Side-chain substitutions in an antibody Fv directed at a bacterial methyltransferase

The target was a bacterial protein annotated as methylated-DNA--[protein]-cysteine S-methyltransferase, a family associated with repair of alkylated DNA. The site comprised a helix and its adjoining loops, where acidic and amide side chains lay among methionines and valines.

Target sequence: MTSFTEKVIDIIQNIPEGKVMTYGQIARLAGNHRAARQVARILHSMSKKYGLPWHRVINAKGQIAIADEGAYQEQVMNLQMEGVEVGVNGSVDLDKYQAGS

Starting Fv: VH: QVQLVQSGAEVKKPGASVKVSCETSGYTFTKYNTSWVRQAPGHGLEWMGWISTYSGKPNYAQKLQGRVTMTTDTSTSTAYMELRSLRSDDTAVYYCARISRELGGFDYWGQGTLVTVSS VL: DIQMTQSPSSVSASVGDRVTITCRASQGISSNLAWFQHKPGKAPKLLIYAASSLLSGVPSRFSGSGSGTDFTLTISSLQPEDFATYYCQQSFSATATFGQGTRLEIK

The two are predicted to dock like this:
Amino acid sequence: MTSFTEKVIDIIQNIPEGKVMTYGQIARLAGNHRAARQVARILHSMSKKYGLPWHRVINAKGQIAIADEGAYQEQVMNLQMEGVEVGVNGSVDLDKYQAGS
Amino acid sequence: QVQLVQSGAEVKKPGASVKVSCETSGYTFTKYNTSWVRQAPGHGLEWMGWISTYSGKPNYAQKLQGRVTMTTDTSTSTAYMELRSLRSDDTAVYYCARISRELGGFDYWGQGTLVTVSS
Amino acid sequence: DIQMTQSPSSVSASVGDRVTITCRASQGISSNLAWFQHKPGKAPKLLIYAASSLLSGVPSRFSGSGSGTDFTLTISSLQPEDFATYYCQQSFSATATFGQGTRLEIK
């Protein structure tokens, strides 16, 4: 497991309940601002193994990016259970809910 | 043709439990969450909760927390709602409904199951 | 929980009338609002989603408007089949709350 991957996992595990981060934000904090797609790949392959709160990760437009309908609705449900407001198109107000910098 | 078919009417005594089934067809069960809604006589619609058919994770109405359990069986495309410690004010028609991502609403409903709780 | 308050509680109207039903949320819910028609002995029927989007197959005499806290369902020319109870429902928070209902009756 690479140093970048370990940093990504650590950053995601520490996103506070009721907050979100973007793929690009996580990539930057993990040391490679160009690696947003790699963050998405790590989430896909490692979320189950590490118990990652993957529902707290959204795209730079503040939208839920998952195409699969079941996983999309799961992400919406989990965010709403944490008190995060989710608009009709899967939108989240980053000014209100984005954690860290 | 999307279809949600619920189990039949039930008569229960206070303190008992009821489990209503919702067998679905005409769509991929794990792609759409299932919600449960009830209506007591003379009252409006009351949302009870929903369950992810993808993961089996539920989210319950606060009033019902601790008394309700929602489950799924993906092998039979069936959702279940169990309400425990029944009281007379749990007398209602119970509905299951499919949640649509694009619509943000409950686009297909079961036919309803009357549950009567009487001493 | 987000409280949904409908007005009026009931309305009496004639075929051909225009009817307006309002729904007010206790906090902003963006456009996360649906309208349902419910007739006795039948399951509720979705009419409007996302505040203003008409479900396919619903007659064009139904329209929805609003965002934030104040929402309206309008039936432009009542038909005999429109006499029912109407509910708004929010999907903005984890708890999907319904309004108390508006009963639309024949005059």

All structures and binding effects described here were predicted by computation, and none is an experimental finding. Residues were numbered sequentially along each chain, without an antibody numbering scheme. Each variant was made from, and compared with, the working design, meaning the best so far.

1. Heavy-chain T53P with light-chain F92L was predicted to be neutral and was not kept. Position 53 made no steady contact as either residue. In CDR-L3, leucine preserved the phenylalanine's contacts with target Q80, E85 and V86 and added a backbone hydrogen bond with V86. Losses elsewhere, including the salt bridge from heavy-chain K31 to target D68, may have offset this.

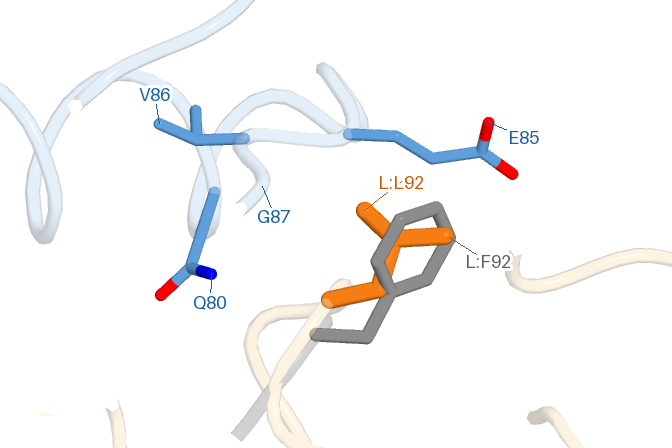
Light-chain F92L beside target Q80, E85, V86 and G87, with the old side chain gray, the new one orange and the target blue. Each close-up shows one of several predicted models, with close polar atoms joined by dashes; the text counts only contacts that most of the models share.

2. Heavy-chain Y32W with light-chain S93N underperformed in silico. The original residues only grazed target Q73 and Q80, respectively, yet the variant could not be placed reliably on the target. Either larger side chain might have disturbed its loop, but their effects were not separable.

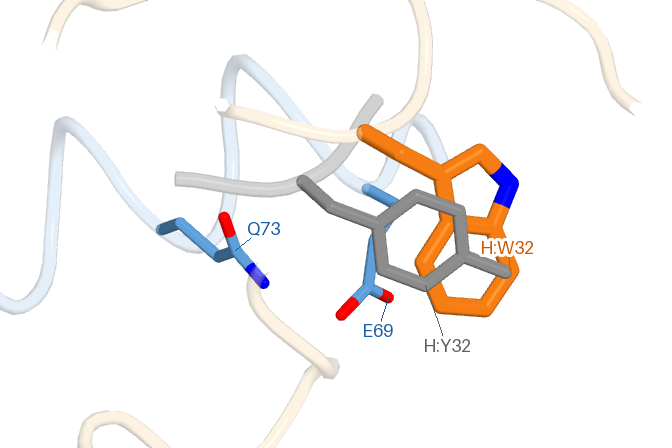
Heavy-chain Y32W near target E69 and Q73.

3. Heavy-chain Y54T/R101V was predicted to impair binding severely. Y54 had lain against target G70 and A71, whose small size lets a ring approach the helix closely. R101 had reached target E69 and Y72 and hydrogen-bonded to the A67 backbone. No dependable complex emerged, plausibly because the short replacements could not span these distances.

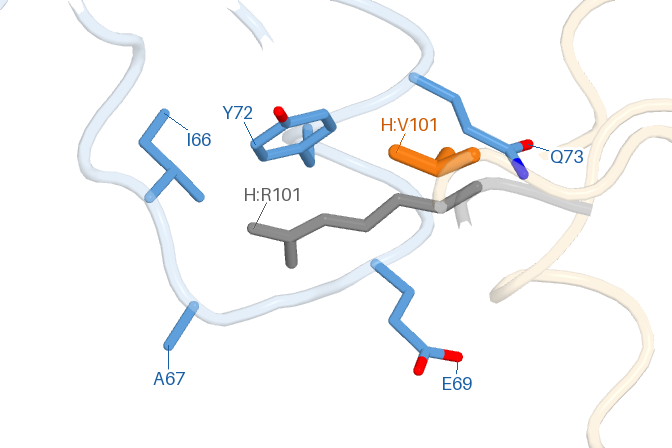
Heavy-chain R101V with target A67, E69, Y72 and Q73.

4. Heavy-chain Y32F with light-chain F92L ranked higher and became the working design. F32 still only brushed target Q73, while L92 again added the backbone hydrogen bond with target V86. Light-chain Q27 gained a hydrogen bond to target E85, although some contacts elsewhere lapsed. Since F92L had also appeared in a neutral pair, it could not be credited alone.

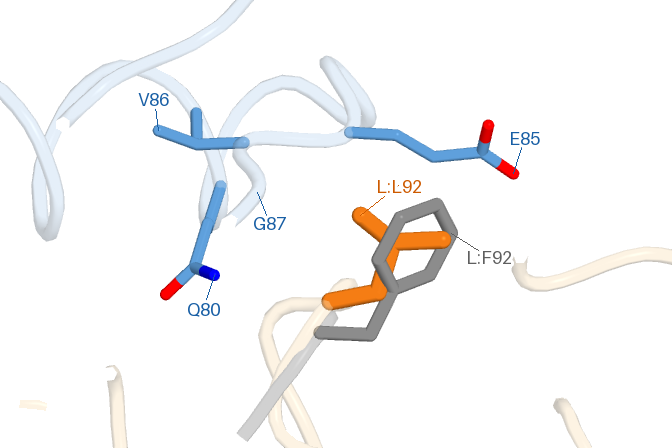
Light-chain F92L against target Q80, E85 and V86.

5. Light-chain S93L gave weaker predicted binding. Serine had scarcely met target Q80, whereas leucine packed against target G83 and E85; meanwhile heavy-chain S52 lost contact with target M77. The new packing brought no net benefit, perhaps because it put a bulky nonpolar group beside a carboxylate.

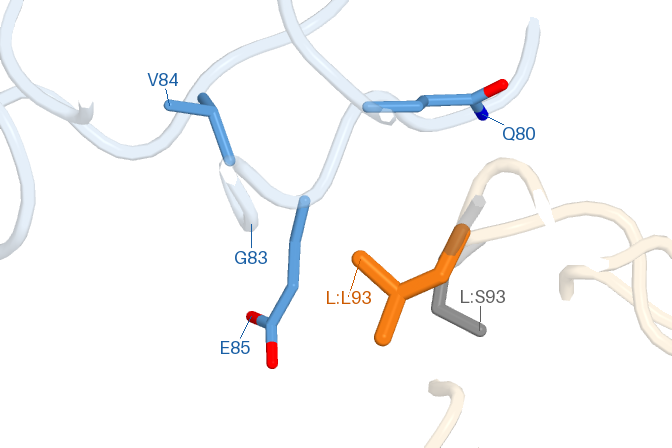
Light-chain S93L near target Q80, G83 and E85.

6. Heavy-chain I99T with light-chain N32L ranked far lower. I99 had hydrogen-bonded through its backbone to target Q73, and N32 had rested on target G87 while hydrogen-bonding to the V88 backbone. The variant had no reliable binding pose. Leucine lacks the amide for that bond, a possible cause, though I99T may also have contributed.

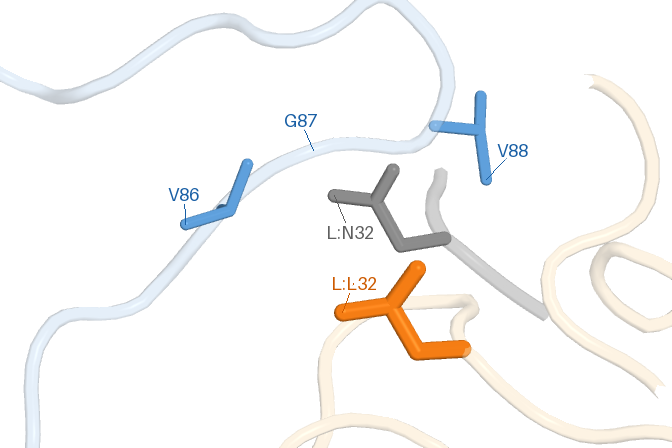
Light-chain N32L beside target V86, G87 and V88.

7. Light-chain N32Y alone was predicted to be strongly deleterious. Again no credible pose replaced the one in which asparagine met target G87 and V88. Tyrosine can form hydrogen bonds, but its hydroxyl lies much farther out. Together with the leucine variant, this suggested a need for a compact polar group against the target backbone.

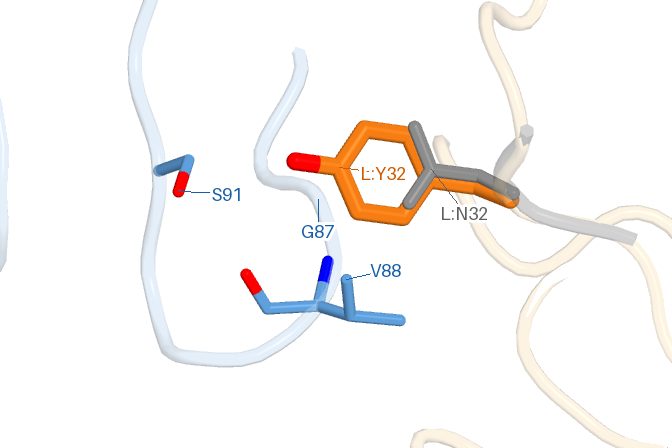
Light-chain N32Y, laid onto the earlier design's pose, with target G87, V88 and S91.

8. Heavy-chain I51V left the ranking essentially unchanged, and isoleucine stayed. Both residues made only glancing contact with target M77, so the lost methyl group probably mattered little to the interface.

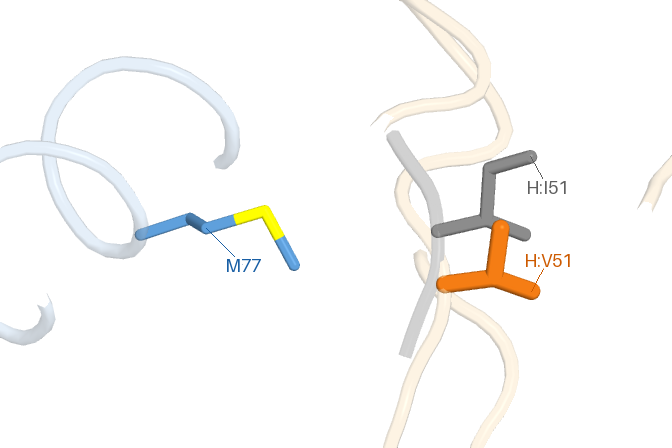
Heavy-chain I51V near target M77.

9. Light-chain S93T outperformed the working design in silico and replaced it. Threonine lightly touched target E85 as well as Q80, while heavy-chain N33 lost a backbone hydrogen bond to target Q73. These contacts did not explain the gain. Unlike leucine, threonine stays small and keeps a hydroxyl, and its branching may have steadied the loop.

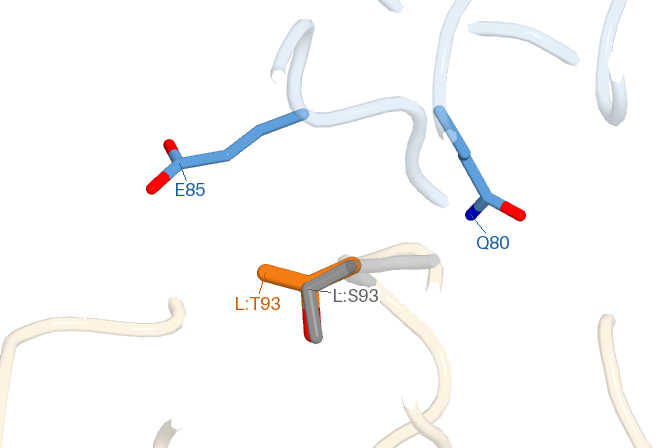
Light-chain S93T near target Q80 and E85.

10. Heavy-chain T34I/W50Q was predicted to improve binding greatly and was carried forward. Position 34 had no steady target contact before or after, and glutamine packed on target M77 as tryptophan had. Heavy-chain N33 regained its backbone bond to target Q73, and heavy-chain S52 and S55 engaged target E74 more fully, while the D68 salt bridge was among the losses. A smaller residue at 50, or altered internal packing at 34, may have seated the loops better; neither was tested alone.

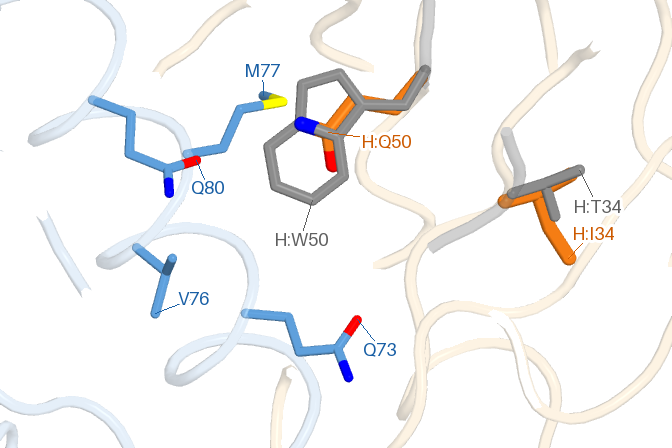
Heavy-chain T34I/W50Q with target Q73, V76, M77 and Q80.

11. Predicted binding was weaker for heavy-chain S55T with light-chain A50L. T55 kept a side-chain hydrogen bond to target E74 and packed against it, but lost serine's backbone bond. L50 contacted target V88 just as alanine had. In CDR-H3, backbone bonds to target Q73 and N89 disappeared, suggesting that added bulk at one or both positions shifted the fit.

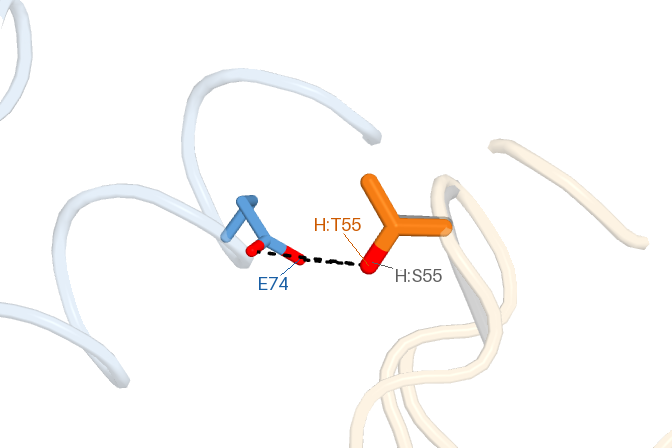
Heavy-chain S55T beside target E74.

12. Heavy-chain K57M/E102M ranked lower. K57 had laid its aliphatic stem on target M77 and M81 and hydrogen-bonded to N78; methionine, with no amino group, retained only the M77 contact. M102 lost the backbone pairing that glutamate had made with target N89. Either loss could have accounted for the decline.

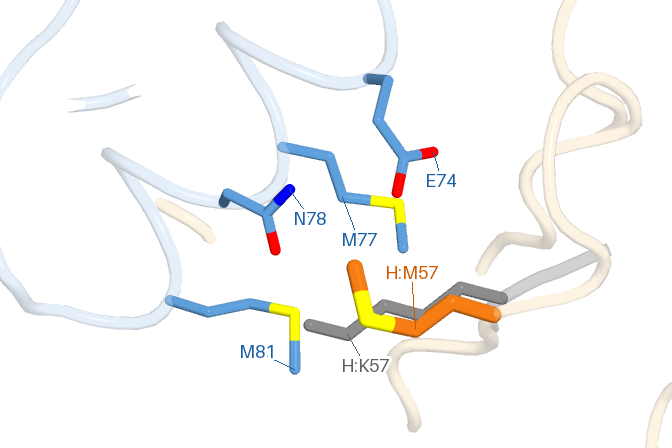
Heavy-chain K57M with target E74, M77, N78 and M81.

13. Heavy-chain K31I/G104F was predicted to be neutral and was set aside. I31 still packed on target E69 but could not form lysine's salt bridge to it. F104 packed on target V88, which glycine had hardly reached, while light-chain A50 lost its contact there. Gains and losses may have cancelled.

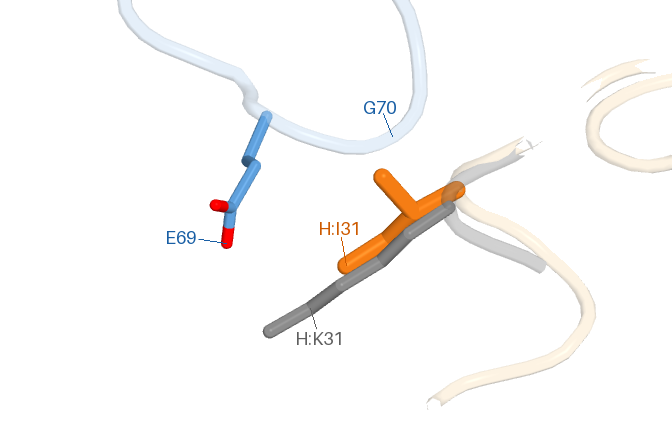
Heavy-chain K31I near target E69 and G70.

14. Heavy-chain E102N with light-chain L92V ranked about level with the working design, which was retained. N102 kept the backbone bond with target N89, and V92 kept leucine's contacts with target Q80, E85 and V86. Main-chain bonds can survive a side-chain change if the loop holds its shape, which probably explained the tolerance.

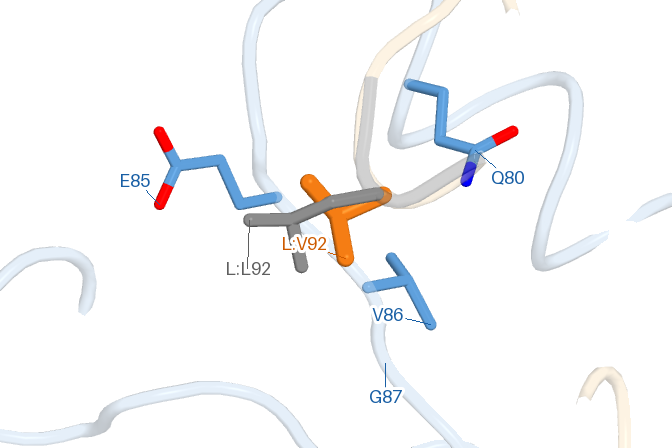
Light-chain L92V against target Q80, E85 and V86.

15. Heavy-chain S55R with light-chain Q27H made no appreciable difference to predicted binding and was not adopted. Arginine exchanged serine's hydrogen bonds to target E74 for a salt bridge and packing, while histidine lost glutamine's bond to target E85. Charge pairing may have merely compensated for the missing bonds.

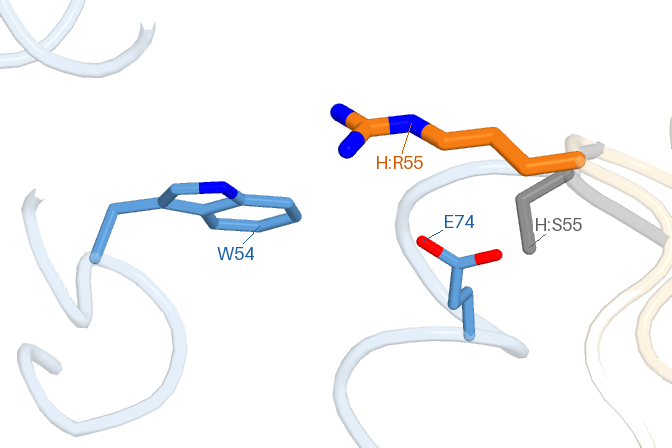
Heavy-chain S55R with target W54 and E74.

The best design overall was variant 10, which carried heavy-chain Y32F/T34I/W50Q and light-chain F92L/S93T. It ranked far above the starting Fv, and its interface was predicted with confidence.

Final Fv: VH: QVQLVQSGAEVKKPGASVKVSCETSGYTFTKFNISWVRQAPGHGLEWMGQISTYSGKPNYAQKLQGRVTMTTDTSTSTAYMELRSLRSDDTAVYYCARISRELGGFDYWGQGTLVTVSS VL: DIQMTQSPSSVSASVGDRVTITCRASQGISSNLAWFQHKPGKAPKLLIYAASSLLSGVPSRFSGSGSGTDFTLTISSLQPEDFATYYCQQSLTATATFGQGTRLEIK

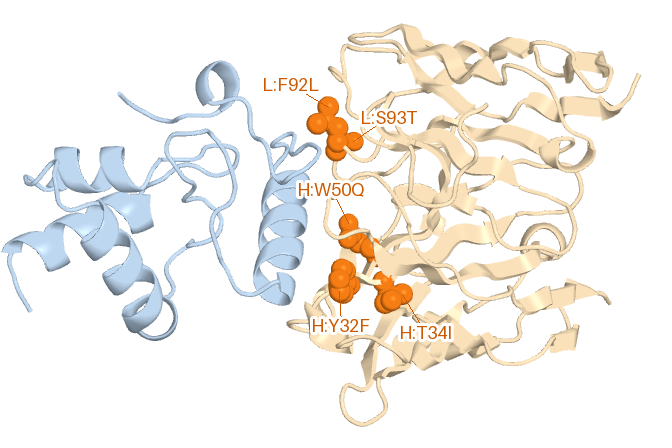
The final complex, with the target pale blue, the Fv pale orange and the substituted side chains as orange spheres.

Along the target helix, the predictions favored heavy-chain residues that combined close packing with hydrogen bonding: aromatic Y54 over G70 and A71, small hydroxyl-bearing S52 and S55 at E74, and long, polar-tipped K57 across M77, N78 and M81. Target Q73 was held by the backbones of heavy-chain N33, I99 and S100, and target E69 paired with basic heavy-chain K31 and R101. Heavy-chain Q50 at target M77 was favored together with I34.

At target Q80 and the following loop, the predictions favored backbone recognition, with a compact amide at light-chain 32, an aliphatic residue at light-chain 92 and threonine at light-chain 93. Heavy-chain 102 kept its bond to target N89 as glutamate or asparagine. The clearest changes to avoid were tyrosine at light-chain 32 and leucine at light-chain 93. Paired substitutions also argued against shortening heavy-chain Y54 and R101 together, or replacing both K57 and E102 with methionine.